Scientist: This site on 3-hydroxyacyl-CoA dehydrogenase mixes greasy side chains with charged groups and exposed backbone. A nanobody has to cover the nonpolar surface without stranding polar groups away from water. How do its variants cope?

The target sequence is: MSVSTTQRLGARPKPKRRLPVRGSGGNSIDVRLVARSIAQAVVEVLAGTRPIQQLAVSLSDDCYFSLQHRAALTREHAAKSRASQRIHLSPMVRSVRVCSISDTICEASVVVAEEHRCRALAIRLELMDDVWQVTALEIG

The starting nanobody is: QLQLVESGGGLVQAGGSLRLSCTASGSADVMGWFRQGPGKEREFVAVILVSAGSTFYVDSVKGRFTISRDNAKNTLYLQMNSLKSEDTAVYYCAALTLAEGIRLYWGKGTRVTVSS

Here is the predicted structure of the unmutated complex.
């Protein structure tokens, strides 16, 4: 009852194709704009300055619950250390790199500067039923 | 439904200045300016992350254009100085909201023409 790792790696399903929507009245999304907005909002949730519920529709369920857990751990750690107090400084997006995988799938790498550190985020965006959603989120 | 109304476009000589305004009917997470020159695709110009106040510019406008926002009036500005002929375009206000999903809204645009 063993399953070959090679077979699993080679069987990754492709995203469902959609008819291209070219020139549909300027409804194209700027992935860099979205990536900046998501990254800023995520780090604000970790810092406790943005309620996570503001991202409930924009994030997949897995991303939302993972961020919720990470935010709880971040606040618990901050409460136990000399860095427990939030300072008035807001996180600032420093750079964004975007790679279009397809018309409906994009990936972004974002660096966010905080007072004493930089944080790298990896974000996957997918267009589903004409709505973009974050389907993978890795926080450094 | 977020609505965006731009104003402030016009004809200006090279080296001159213009200030664009965009009034939004509600709040947004990001606001910004894009432009479309004759025969070109729409391109990014500048954005501001509303909560943080941080700003980003395309390289060709850095040091010449300044994006800003009046939170009380829900109004976005683009101060354009040292204008060049390549800045001739229709300028579009854009806004992005996250609370009801990722949604991007556009204004109808305001024309800027820079003559030599």
């Amino acid at each position: 009852m063993s399953v070959s790792t090679t077979q699993r790696l080679g069987a990754r399903p492709k995203p469902k194709r959609r008819l291209p929507v070219r020139g549909s009245g300027g409804n194209s999304i700027d992935v860099r704009l979205v990536a900046r907005s998501i990254a800023q909002a995520v780090v604000e949730v970790l810092a406790g300055t943005r309620p996570i519920q503001q991202l409930a529709v924009s994030l997949s369920d897995d991303c939302y619950f993972s961020l919720q857990h990470r935010a709880a751990l971040t606040r618990e750690h901050a409460a136990k250390s000399r860095a427990s107090q939030r300072i008035h400084l807001s996180p600032m997006v420093r750079s964004v790199r975007v790679c279009s995988i397809s018309d409906t799938i994009c990936e972004a790498s974002v660096v966010v500067a905080e007072e004493h550190r930089c944080r790298a985020l990896a974000i996957r965006l997918e267009l589903m039923d004409d709505v973009w959603q974050v389907t993978a989120l890795e926080i450094g | 439904q977020l609505q965006l109304v731009e104003s402030g476009g016009g004809l200006v000589q090279a080296g001159g200045s213009l200030r664009l305004s965009c009034t939004a009917s509600g709040s947004a997470d990001v606001m910004g300016w894009f432009r479309q020159g004759p025969g070109k695709e729409r391109e990014f110009v500048a954005v501001i992350l509303v909560s943080a106040g941080s700003t980003f510019y395309v390289d060709s406008v850095k040091g010449r254009f300044t994006i800003s926002r009046d939170n009380a009036k829900n109004t976005l500005y683009l101060q354009m100085n040292s204008l060049k002929s390549e800045d001739t375009a229709v300028y579009y206000c854009a806004a992005l909201t996250l609370a009801e999903g990722i949604r991007l809204y556009w204004g109808k645009g305001t024309r800027v023409t820079v003559s030599s």

Colleague: Every structure and change in binding we discuss is computed, not measured. Numbering runs sequentially along each chain, with no antibody scheme. Each trial alters the template, meaning the best design so far.

Scientist: What happens with A52S and F56D together, in and beside the binder's CDR2 loop?

Colleague: Computed binding goes up, and both swaps enter the template. Binder Ala52 rests against target Gln40, whereas serine hydrogen-bonds to it. Binder Phe56 lies against target Arg36 and Val93; aspartate gives up Val93 but stays against Arg36 and forms a salt bridge with it. Matching polar groups plausibly helps, though neither swap can be credited alone.

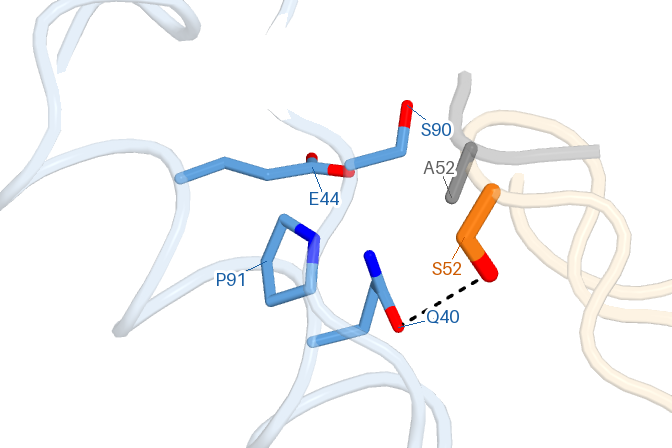
The A52S swap near target Gln40, Glu44, Ser90 and Pro91, with the old side chain gray, the new one orange and target residues blue. Throughout, dashed lines are the polar contacts of just the one model drawn; some don't hold up in repeat predictions, and the text doesn't count them.

Scientist: What about I102S, in CDR3?

Colleague: Computed binding goes down sharply, so the template keeps Ile102. The isoleucine sits against target Val34, Ser58 and Trp132. Serine still meets Val34 and hydrogen-bonds to Ser58, but loses Trp132. The binder also shifts: its Leu98 leaves target Ser37, while its Leu104 settles against target Asp30 and Leu33. A small hydroxyl side chain seems a poor replacement for hydrocarbon in this largely nonpolar patch.

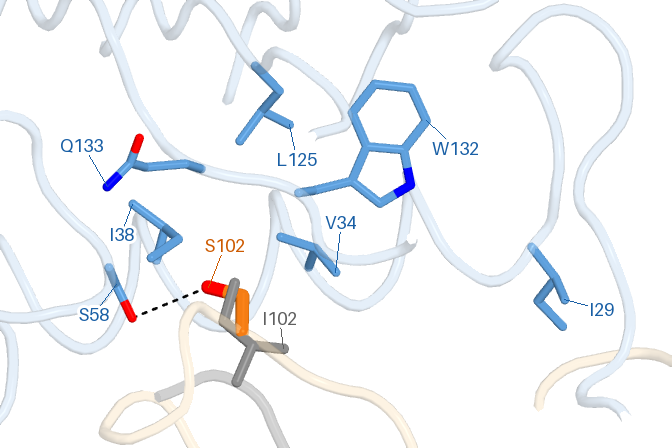
The I102S swap among target Val34, Ile38, Ser58 and Trp132.

Scientist: Further along CDR3, how does L104Q fare?

Colleague: It sends computed binding up and is carried forward. In the template, binder Leu104 only grazes target Ser28, Asp30 and Leu33. Glutamine lies along target Ile29 and hydrogen-bonds to the backbone of Asp30. Elsewhere, binder Val47 gains contact with target Arg36, and binder Leu96 loses target Leu33. Glutamine probably suits this loop because its carbon stem can touch the isoleucine while its amide reaches the main chain.

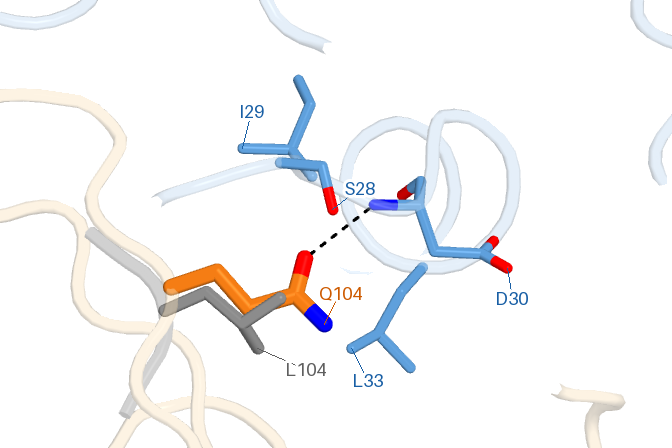
The L104Q swap beside target Ser28, Ile29, Asp30 and Leu33.

Scientist: And Q104I at that same position?

Colleague: Computed binding goes down, and Gln104 stays. Isoleucine preserves the contact with target Ile29, but its side chain cannot hydrogen-bond to the Asp30 backbone. The accompanying changes at binder Val47 and Leu96 also reverse. With both leucine and isoleucine trailing glutamine, the amide's hydrogen bond is the likely advantage.

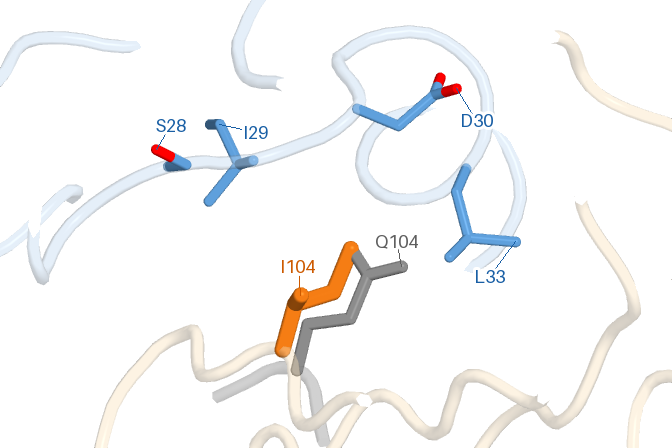
The Q104I swap with target Ser28, Ile29, Asp30 and Leu33.

Scientist: What does V30A do, over in CDR1?

Colleague: Up goes computed binding, so Ala30 joins the template. Binder Val30 presses against target Leu33 and Ser37, which alanine hardly reaches. Meanwhile binder Leu96 regains its contact with target Leu33. The smaller side chain may let its neighbors settle against the helix, although alanine's own contacts don't explain the gain.

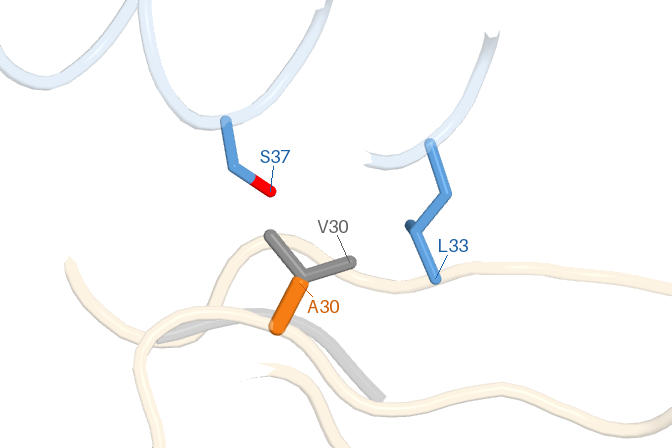
The V30A swap facing target Leu33 and Ser37.

Scientist: How about Y105F, at the base of CDR3?

Colleague: Computed binding is essentially unchanged, and the template retains tyrosine. Neither ring makes lasting contact with the target, so removing the hydroxyl appears to take nothing from the interface.

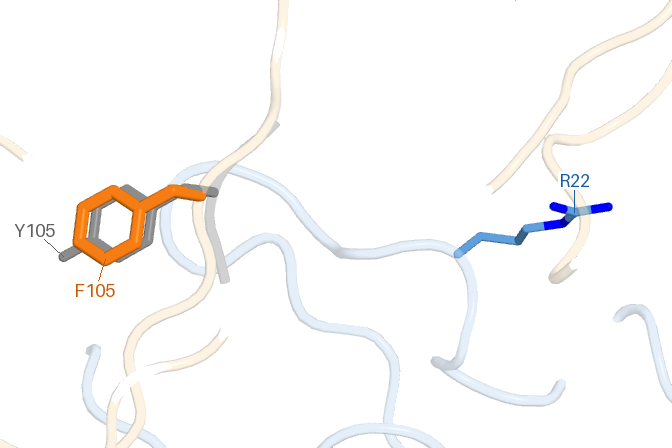
The Y105F swap shown with target Arg22.

Scientist: Back beside CDR2, what comes of D56S?

Colleague: Computed binding holds about level, so Asp56 remains. The aspartate leans on target Arg36 and pairs with its charge, while serine replaces those interactions with a hydrogen bond to the same arginine. A neutral partner apparently serves about as well, which suggests that the salt bridge itself is dispensable.

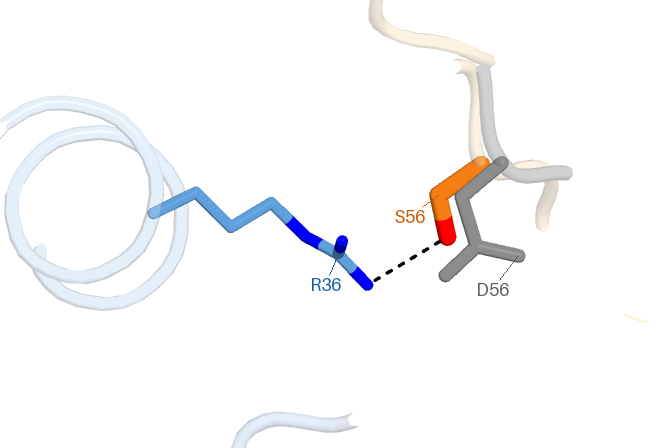
The D56S swap next to target Arg36.

Scientist: And within CDR2, S51F?

Colleague: That takes computed binding a long way down, and the template keeps Ser51. The serine hydrogen-bonds to target Glu44. Phenylalanine loses that bond and lies against target Arg50 and Gln54 instead. The whole binder moves, bringing its Phe34 onto target Leu33 and its Ile102 onto target Ile38, while its Leu98 parts from target Ser37. The lost bond, the ring's bulk or both could be responsible; this trial cannot separate them.

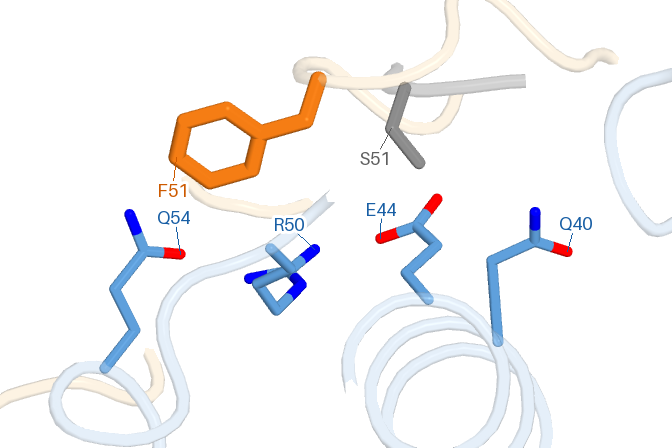
The S51F swap among target Gln40, Glu44, Arg50 and Gln54.

Scientist: Suppose D56Y comes together with A99P in CDR3?

Colleague: The pair leaves computed binding about where it is, and neither is kept. Binder Tyr56 forfeits the salt bridge but covers target Arg36 and Val93, and hydrogen-bonds to the Val93 backbone. Binder Pro99, like the alanine, only skims target Gln54 and Val57. Binder Ile102 gains contact with target Ile38 and a backbone-to-backbone hydrogen bond with Trp132, while binder Leu49 loses target Arg36 and binder Leu98 loses target Ser37. Gains and losses may cancel, but each swap's separate effect is unknown.

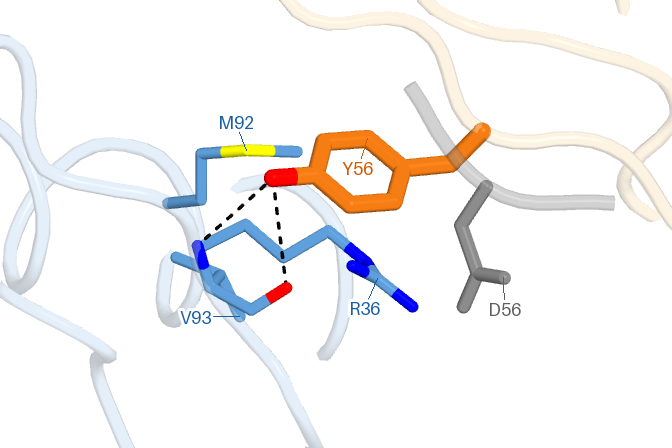
The D56Y swap beside target Arg36, Met92 and Val93.

Scientist: What is the result of G101S, in the middle of CDR3?

Colleague: Computed binding goes down, so Gly101 stays. Both residues make only glancing contact with target Val57 and Ser58, and serine also brushes Val131. Those contacts don't account for the drop. Glycine allows backbone angles that other residues find costly, so the loop may depend on that freedom.

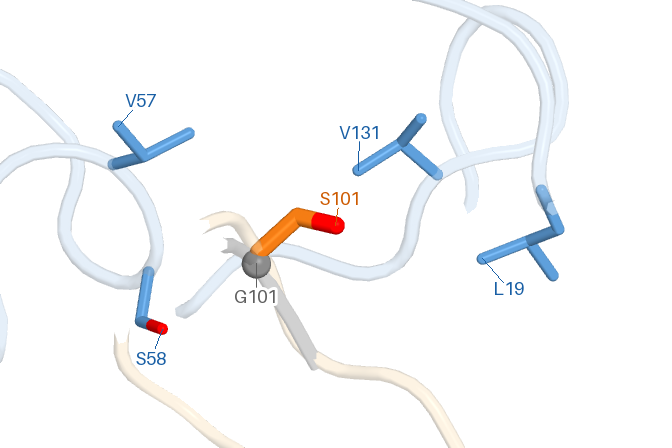
The G101S swap near target Leu19, Val57, Ser58 and Val131.

Scientist: And next door, E100W?

Colleague: There is no clear change in computed binding, and Glu100 remains. Tryptophan scarcely reaches target Val57, just like glutamate. A hydrogen bond appears elsewhere, between binder Ser54 and the backbone of target Val93, without evident benefit. A large ring presumably adds little unless it has a surface to lie against.

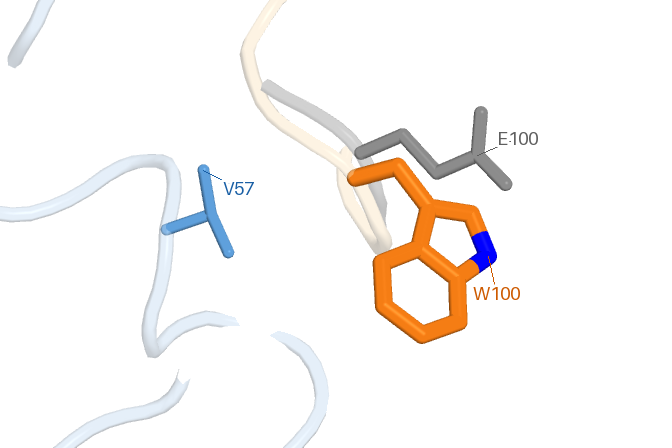
The E100W swap alongside target Val57.

Scientist: How does L49S turn out, in CDR2?

Colleague: Computed binding stays roughly flat, and the template keeps leucine. Binder Leu49 rests on target Arg36 and Gln40, whereas serine makes only faint contact with Gln40. Target Arg36 also loses its close packing with binder Asp56, but picks up hydrogen bonds from binder Ser54 and the backbone of Thr55. Those polar contacts may make up for the lost packing.

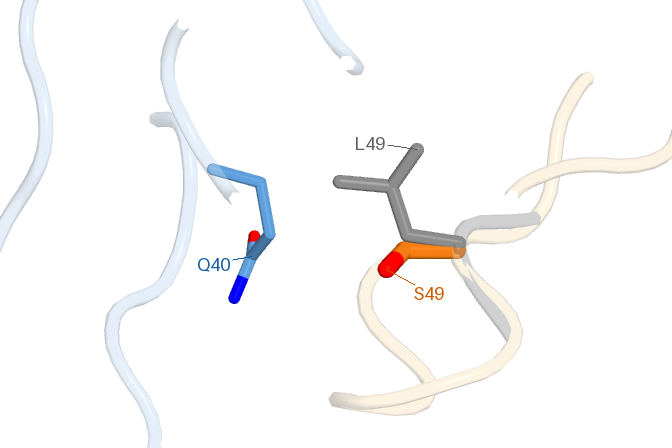
The L49S swap near target Gln40, with the old binder laid onto the new pose.

Scientist: Returning to CDR1, what about A30S?

Colleague: It makes little difference to computed binding, so Ala30 stays. Alanine lightly touches target Leu33 and Ser37, and serine forms a hydrogen bond to Ser37. That bond may merely repay the cost of taking the hydroxyls away from water.

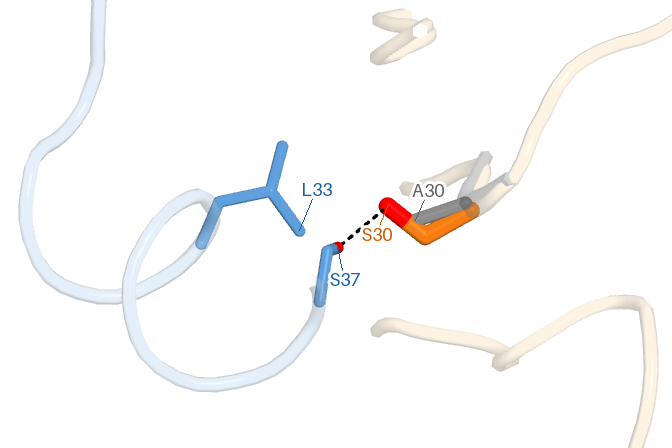
The A30S swap beside target Leu33 and Ser37.

Scientist: What does I102L do in CDR3?

Colleague: With leucine, computed binding goes down, and Ile102 is retained. Both side chains contact target Val34, Ser58, Trp132 and Gln133. Leucine even adds target Ile38, and binder Ser54 gains a hydrogen bond to the backbone of target Val93, so the contacts alone don't explain the loss. Isoleucine branches closer to the backbone, which may fit the patch or support the loop better. Taken with the serine result, this suggests that both nonpolar character and shape matter.

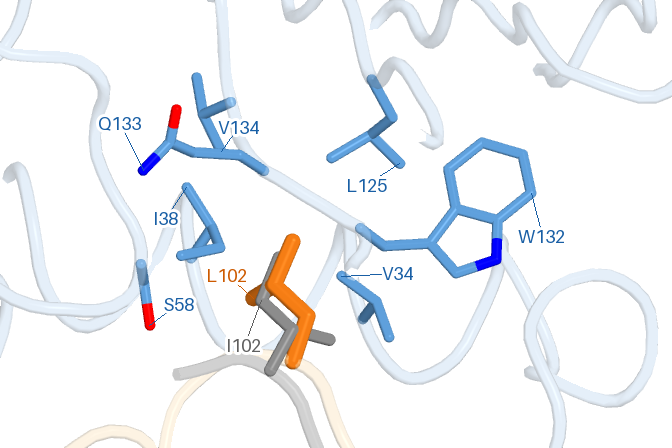
The I102L swap among target Val34, Ile38, Ser58, Trp132 and Gln133.

Scientist: And E100D, in the same loop?

Colleague: Computed binding is much the same, and the template is unchanged. Aspartate keeps the charge on a shorter side chain and, like glutamate, only grazes target Val57. Since tryptophan is also tolerated, this binder position seems peripheral.

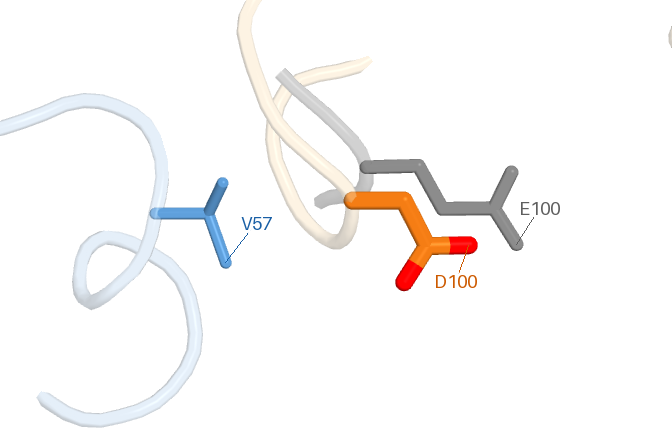
The E100D swap with target Val57.

Scientist: Which design comes out best overall?

Colleague: The one carrying V30A, A52S, F56D and L104Q. Its computed binding is far above that of the start, and its interface is predicted with confidence.

Its sequence is: QLQLVESGGGLVQAGGSLRLSCTASGSADAMGWFRQGPGKEREFVAVILVSSGSTDYVDSVKGRFTISRDNAKNTLYLQMNSLKSEDTAVYYCAALTLAEGIRQYWGKGTRVTVSS

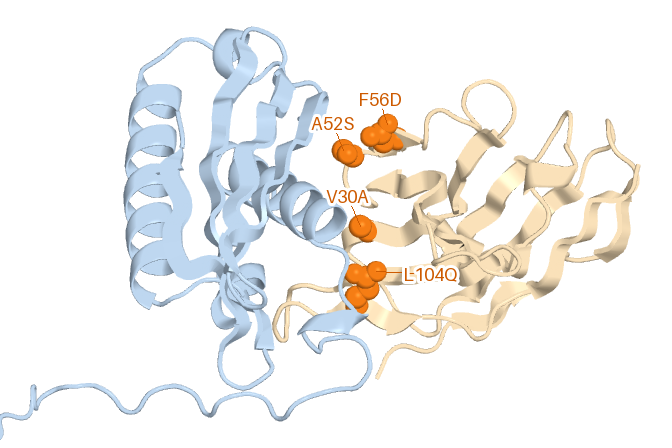
The whole final complex, with the target pale blue, the binder pale orange and the side chains that differ from the start as orange spheres.

Scientist: So what does this target want from a binder?

Colleague: The predictions favor a nonpolar center supplied by CDR3. Binder Leu96 covers target Leu33 and Val34. Binder Leu98 meets target Ser37, Ile38 and Leu55, with its backbone hydrogen-bonded to Ser58. Binder Ile102 lies against target Val34, Ser58, Trp132 and Gln133. Of these, only position 102 is varied, and isoleucine is preferred to leucine and strongly preferred to serine.

Around that center, they favor well-placed polar groups on the binder: a small hydrogen-bond donor at 51 for target Glu44, and glutamine at 104 for the backbone of target Asp30. Facing target Arg36, binder position 56 accepts aspartate or serine, and tyrosine at least alongside Pro99. Position 30 does best small, as alanine or serine. Binder Ser52's contribution is uncertain, since its bond to target Gln40 is not among the final contacts.

The modelled interface also pairs binder Asp29 with target Arg50 in a salt bridge, sets binder Phe34 and Val47 against target Asp30 and Leu33 respectively, and bonds binder Trp106 to the backbone of target Ser28, though no trial tests these. The swaps at binder positions 49, 100 and 105 matter little. The predictions argue against a bulky ring at 51, a purely aliphatic side chain at 104, serine in place of Gly101, and assuming that an added contact makes a better design.